Replacing interface residues in an antibody against a putative restriction endonuclease domain

The starting design is an antibody Fv that sits along the N-terminal loop and a nearby strand of its target, a putative restriction endonuclease domain-containing protein from Methylobacteriaceae. All structures here are computed rather than measured, and every change in binding is a structure prediction model's assessment of that variant's interface.

Target sequence: MLPGGLCVPIDTQTAFEPDALVYCGERLAPDAITVPEPIIVIEVISPSTKQVDIGAKLLGYFRLPSLQHYLILDTERRTVIHHRRSTGDLIETRIAASGDLSLDPPGLTLAVASLFAEP

Starting design: VH: QVQLVQSGAEVKKPGSSVKVSCKASGGTFSYARNGWVRQAPGQGLEWVGSVFPLTGKANYARKFQGRVTITADKSSNIAYMELTSLRFEDTAVYYCARSTFGYVNNGFRFRQYYIDVWGQGTTVTVSS VL: QSALTQPPSASGSPGQSVTISCTGTYNEGFNYPHMSWYQQHAGKVPKLMIFEDSKRPSGVPDRFSGSKSGNTASLTVSGLQAEDEADYYCSSYYFLHKVWVFGGGTKLTVL

Binder residues are marked HC (heavy chain) or LC (light chain), and residues without a mark belong to the target. Numbering is sequential along each chain and follows no antibody scheme.

The long CDR-H3 supplies much of the interface. HC T100 and HC F101 lie against the target's L2 to L6, while HC F108, HC R109 and HC F110 follow its A20 to V22 strand. The acidic target residues E17 and D19 are met by HC R33, HC R111 and LC K98. Further along, LC F30 rests on target I42, L110 and L115, and LC F95 on D19, A20 and V44. Each trial is compared with the working design, meaning the best one so far.

Trial 1 combines HC Y103L with LC L96K, and it ranks worse. HC Y103, in CDR-H3, only grazes target L6 and L28, and LC L96, in CDR-L3, rests against T75. The variant has no reliable pose, so its new contacts cannot be read. Losing an aromatic ring or adding a charge could each be responsible.

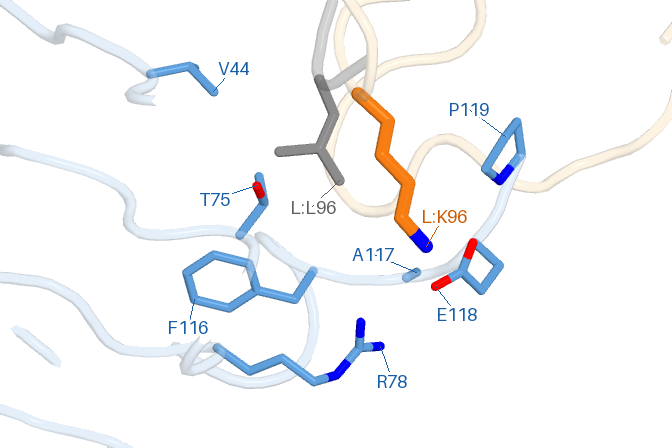
LC L96K near target V44, T75 and R78, with the variant laid onto the earlier pose and, as in all close-ups, the old side chain gray, the new one orange and target residues blue. Each close-up shows one of several predicted models, with close polar atoms joined by dashes; the discussion ignores those that don't recur across predictions.

Trial 2 makes LC L96R alone, which is expected to hurt. The leucine that touches target T75 becomes a long, charged side chain, and again the model cannot place the complex with confidence. Lysine and arginine have now both appeared here in lower-ranked variants, suggesting that this largely nonpolar spot is a poor home for a long cation.

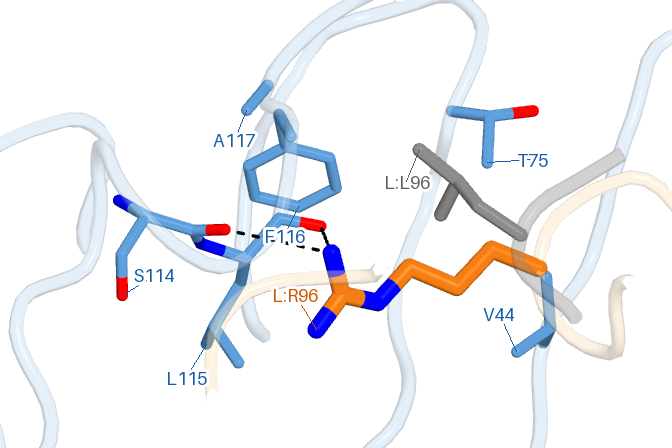
LC L96R with target V44, T75, L115 and F116.

In trial 3, HC R111H underperforms in silico. This CDR-H3 arginine forms a salt bridge with target E17, hydrogen bonds to the P18 backbone and lies against L6 and D19. No dependable pose emerges with histidine. Being shorter and mostly neutral, it probably cannot stand in for arginine between the acidic residues.

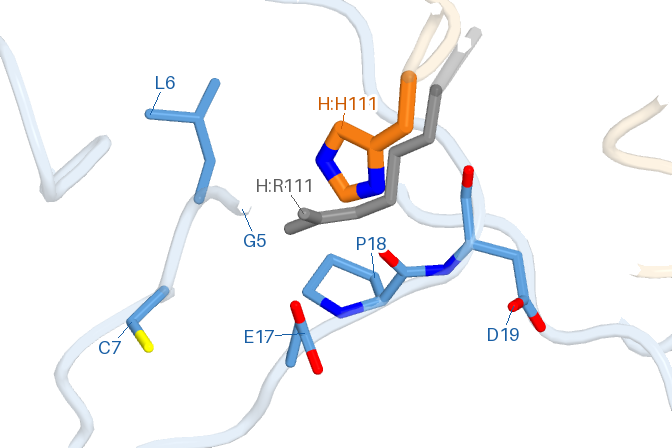
HC R111H with target L6, E17, P18 and D19.

Trial 4, HC R33Y/T100Y, is a predicted loss. HC R33 in CDR-H1 is another salt-bridge partner of target E17, and HC T100 in CDR-H3 hydrogen bonds to the backbone of L2, P3 and G4. The variant's placement is uncertain. One tyrosine removes a charge pair and the other may crowd the N-terminal loop, but their effects cannot be separated.

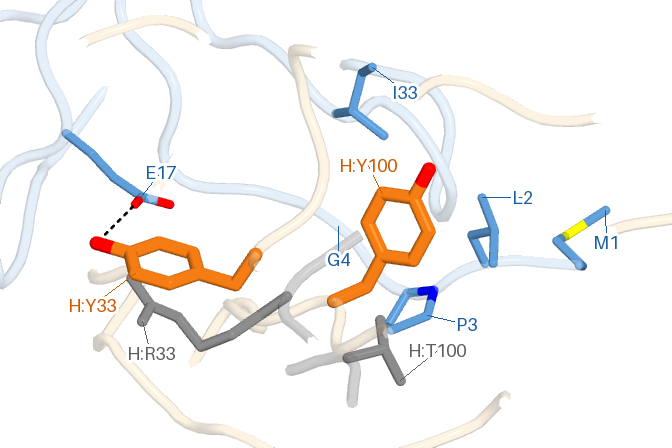
HC R33Y/T100Y with target L2, P3, G4 and E17.

Trial 5, HC T100Q/F101R, ranks better. The glutamine only brushes target L2 and P3, giving up the threonine's hydrogen bonds. Next door, the phenylalanine that lay across G4, G5 and L6 becomes an arginine that forms a salt bridge with E17. More positive charge near that glutamate is a plausible benefit, though neither replacement is tested alone. Both enter the working design.

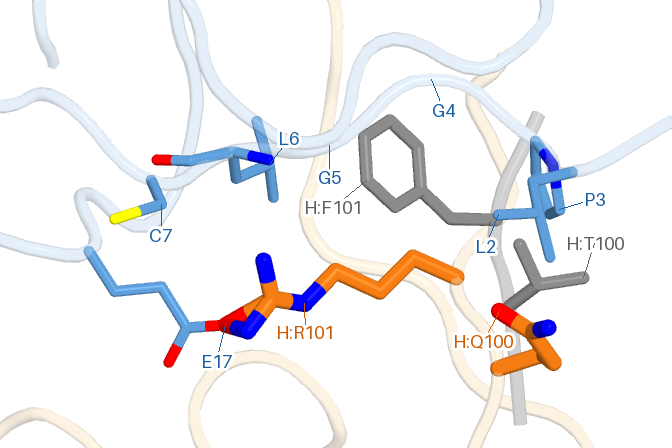
HC T100Q/F101R with target L2 to C7 and E17.

With trial 6, HC F52D/G107D, the design is expected to be a much weaker binder. HC F52 in CDR-H2 covers target C7 and E17, while HC G107 in CDR-H3 sits lightly against L21 and V22. The model finds no trustworthy pose. An aspartate at HC 52 would set negative charge beside E17, and one at HC 107 would put a charged side chain near a hydrophobic strand, so either could be costly.

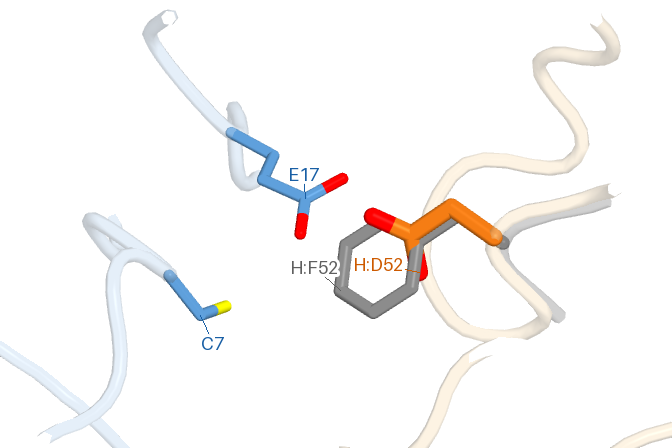
HC F52D beside target C7 and E17, with the variant laid onto the earlier pose.

Trial 7 is LC N27L, and it ranks worse. In the working design this CDR-L1 asparagine touches E118 and P119 at the target's C-terminus, whereas the leucine keeps no consistent contact. A polar side chain may simply suit that exposed, acidic tail better.

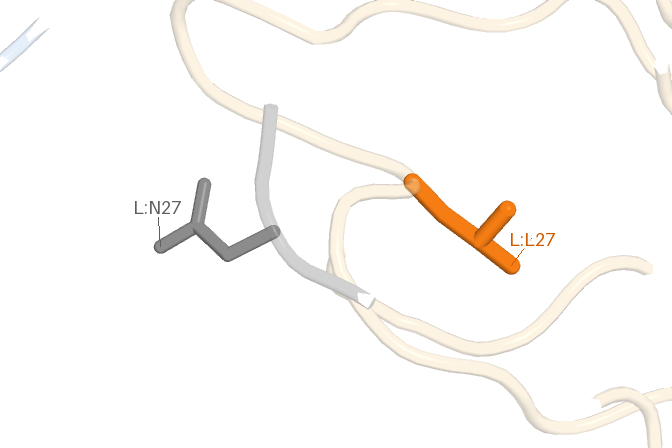
LC N27L, with the old binder laid onto the new pose and no target residue close enough to draw.

Trial 8, HC R109Y, brings a large predicted gain. The CDR-H3 arginine lies against target G4, L6 and L21, bonds to the G5 backbone and pairs its own backbone with that of L21. Tyrosine keeps the pairing and the packing on L6 and L21, and its ring is probably a better match for those leucines than a charged group.

The pose also shifts. HC Y31 and HC R33 gain hydrogen bonds to the target G4 backbone and HC V2 reaches M1, while HC R111 leaves L6. Some of the benefit may therefore come from a better seating of the whole N-terminal loop. The working design now carries HC T100Q/F101R/R109Y.

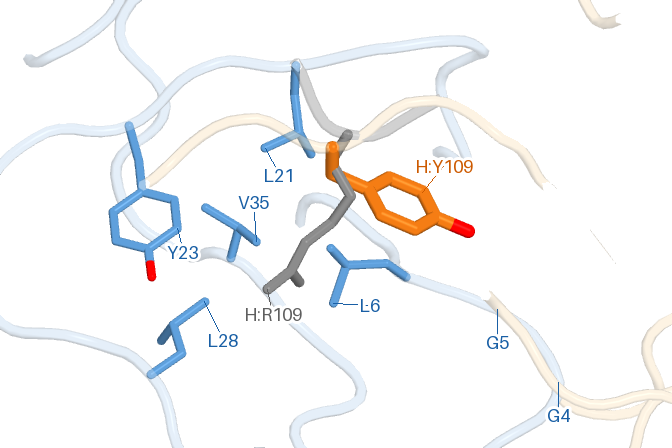
HC R109Y with target G4, G5, L6, L21 and Y23.

Trial 9, HC R101Y/G102T, ranks far worse. In the current pose, HC R101 has a different job from the salt bridge it first made: it pairs backbones with target P3, lies along P3, G5 and L6, and hydrogen bonds to the backbone of G5, P30 and A32. HC G102 has only a glancing contact with L2. The variant cannot be placed reliably. Tyrosine is unlikely to reproduce the arginine's bonds and threonine may restrict the loop, so the cause stays open.

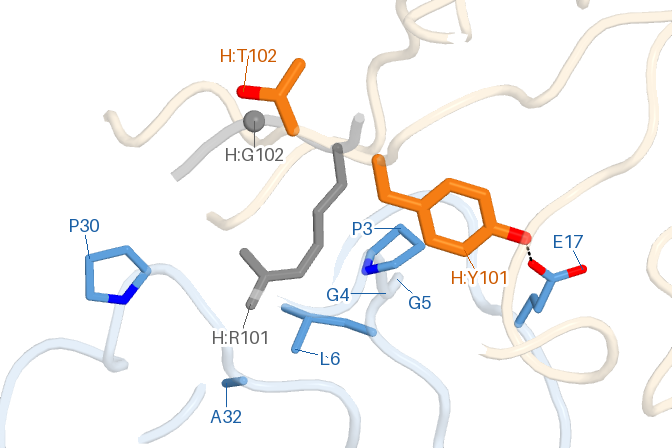
HC R101Y/G102T with target P3, G5, L6, P30 and A32.

In trial 10, HC F52I is expected to hurt badly. The phenylalanine now spans target G4, G5, C7 and E17, and isoleucine holds no lasting contact with any of them. The binder moves, picking up contacts at P3 and P30 and a G4 hydrogen bond from HC Y113, but losing the one from HC R33 and the packing of HC Y31 on I33. Hydrophobicity alone seems insufficient here. A flat ring can lie on a glycine-rich backbone in a way that neither a branched side chain nor the earlier aspartate can.

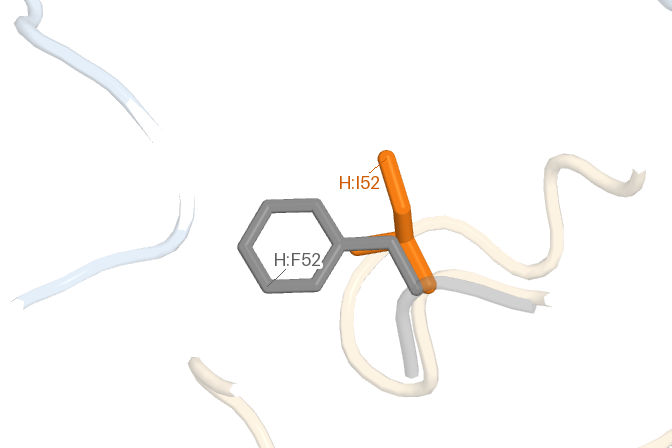
HC F52I, with the old binder laid onto the new pose and no target residue within drawing range.

Trial 11, HC G102D, underperforms by a wide margin in silico. The glycine hardly meets target L2 and the aspartate makes no stable contact, so direct contacts explain little. The pose changes, however: HC R33 and HC F52 both lose target G4, while LC Y26 and LC H97 pick up P119 and T75. Glycine may permit a CDR-H3 shape that other residues disturb, which would also fit the threonine in trial 9.

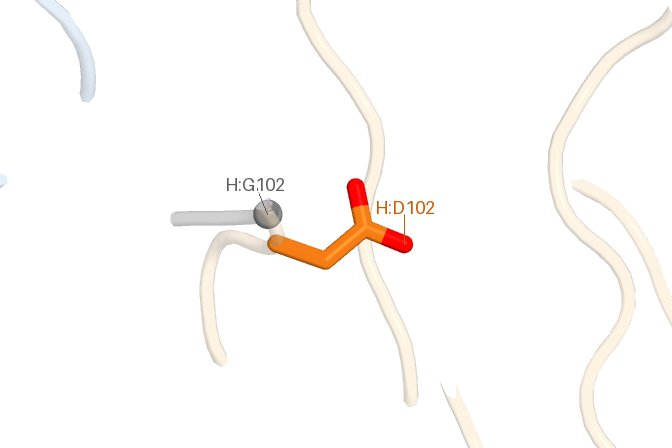
HC G102D, with no target residue near enough to be drawn.

Trial 12, HC R111I, gives a large predicted loss. At this stage the arginine forms salt bridges with both target E17 and D19 and hydrogen bonds to the backbone of each. Isoleucine can supply neither the charge nor the reach, and no convincing pose results. Together with the histidine trial, this points to a need for a long cation here.

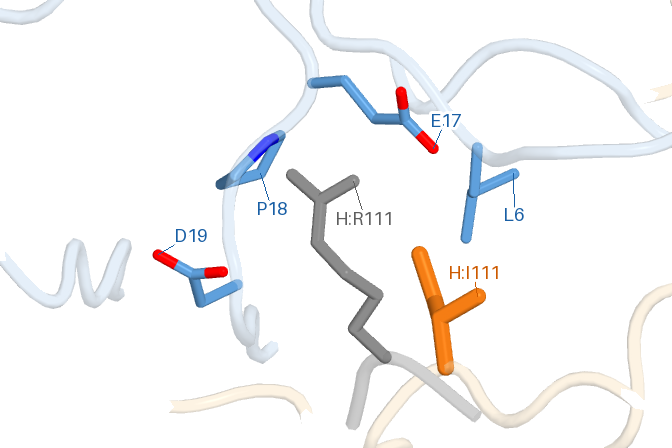
HC R111I with target L6, E17, P18 and D19, the variant laid onto the earlier pose.

Trial 13 pairs HC R33V with LC K98A and is expected to be a far weaker binder. HC R33 links target E17 to the G4 backbone, and LC K98 in CDR-L3 forms a salt bridge with D19 and bonds to the V44 backbone. Neither small replacement stays in contact. The pose shifts, HC Y31 loses G4 and I33, and a new salt bridge from HC R62 to E118 does not compensate. Stripping partners from both acidic residues is a likely explanation, although the share of each is unknown.

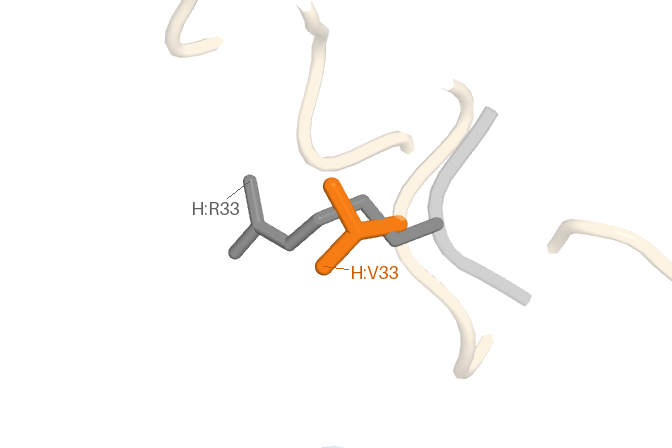
HC R33V, with the old binder laid onto the new pose and no target residue close enough to show.

Trial 14, HC R98E/F110Y, ranks much worse. HC R98, at the base of CDR-H3, touches target M1 and bonds to the L2 backbone, and the glutamate does neither. HC Y110 still packs against A20, as the phenylalanine does. The binder shifts, and HC R33 and HC F52 again come off G4. The contacts make the charge reversal the likelier cause, but the added hydroxyl cannot be cleared.

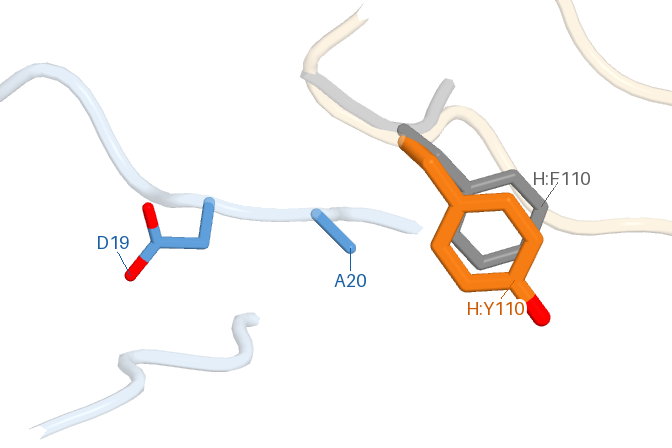
HC F110Y with target D19 and A20.

Trial 15, LC L96G, ranks about the same. The leucine, which now leans on target L115, gives way to a glycine that just skims V44, S46 and T75, and LC F30 loses its contact with L110. The leucine's packing thus appears dispensable in this pose, which supports reading the lysine and arginine results as a cost of added charge or length. The working design keeps its leucine.

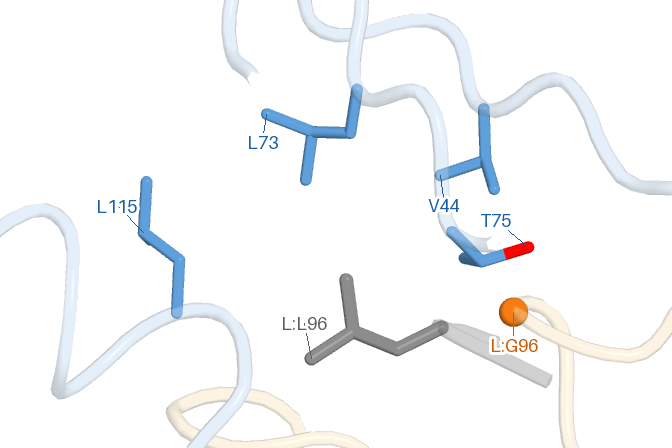
LC L96G with target V44, L73, T75 and L115.

The best design overall is the one from trial 8, carrying HC T100Q/F101R/R109Y with an unchanged LC. It ranks far better than the start, and its predicted interface is confident.

Final design: VH: QVQLVQSGAEVKKPGSSVKVSCKASGGTFSYARNGWVRQAPGQGLEWVGSVFPLTGKANYARKFQGRVTITADKSSNIAYMELTSLRFEDTAVYYCARSQRGYVNNGFYFRQYYIDVWGQGTTVTVSS VL: QSALTQPPSASGSPGQSVTISCTGTYNEGFNYPHMSWYQQHAGKVPKLMIFEDSKRPSGVPDRFSGSKSGNTASLTVSGLQAEDEADYYCSSYYFLHKVWVFGGGTKLTVL

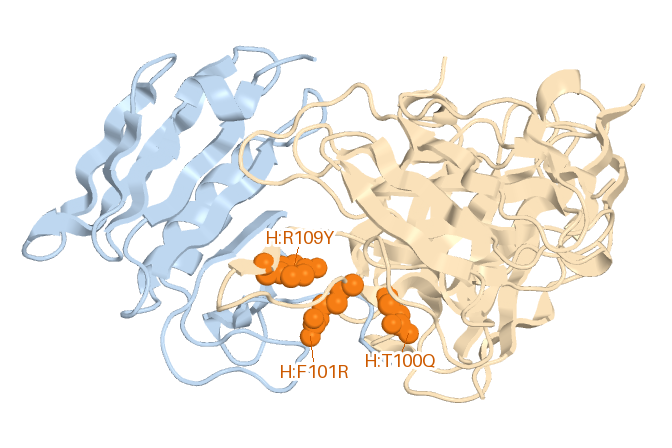
The whole final complex, with the target pale blue, the binder pale orange and the side chains that differ from the start as orange spheres.

For this target, the predictions favor long positive side chains around E17 and D19. The evidence is clearest for HC R111, while HC R33 and LC K98 are supported only by paired replacements. Along the target's A20 to Y23 strand they favor backbone pairing and aromatic packing, above all a tyrosine at HC 109 against L6 and L21. HC F108, HC F110, LC F30 and LC F95 extend the hydrophobic contact, though none is tested alone.

The target's N-terminal loop appears to want a flat ring at HC 52 and hydrogen bonds to its backbone, which the best design supplies through HC Y31, HC R33, HC R98, HC Q100 and HC R101. The predictions also favor keeping glycine at HC 102 and asparagine at LC 27. They argue against a long cation at LC 96, against new acidic residues in the HC loops at the positions tried, and against replacements that pull HC R33 and HC F52 away from target G4.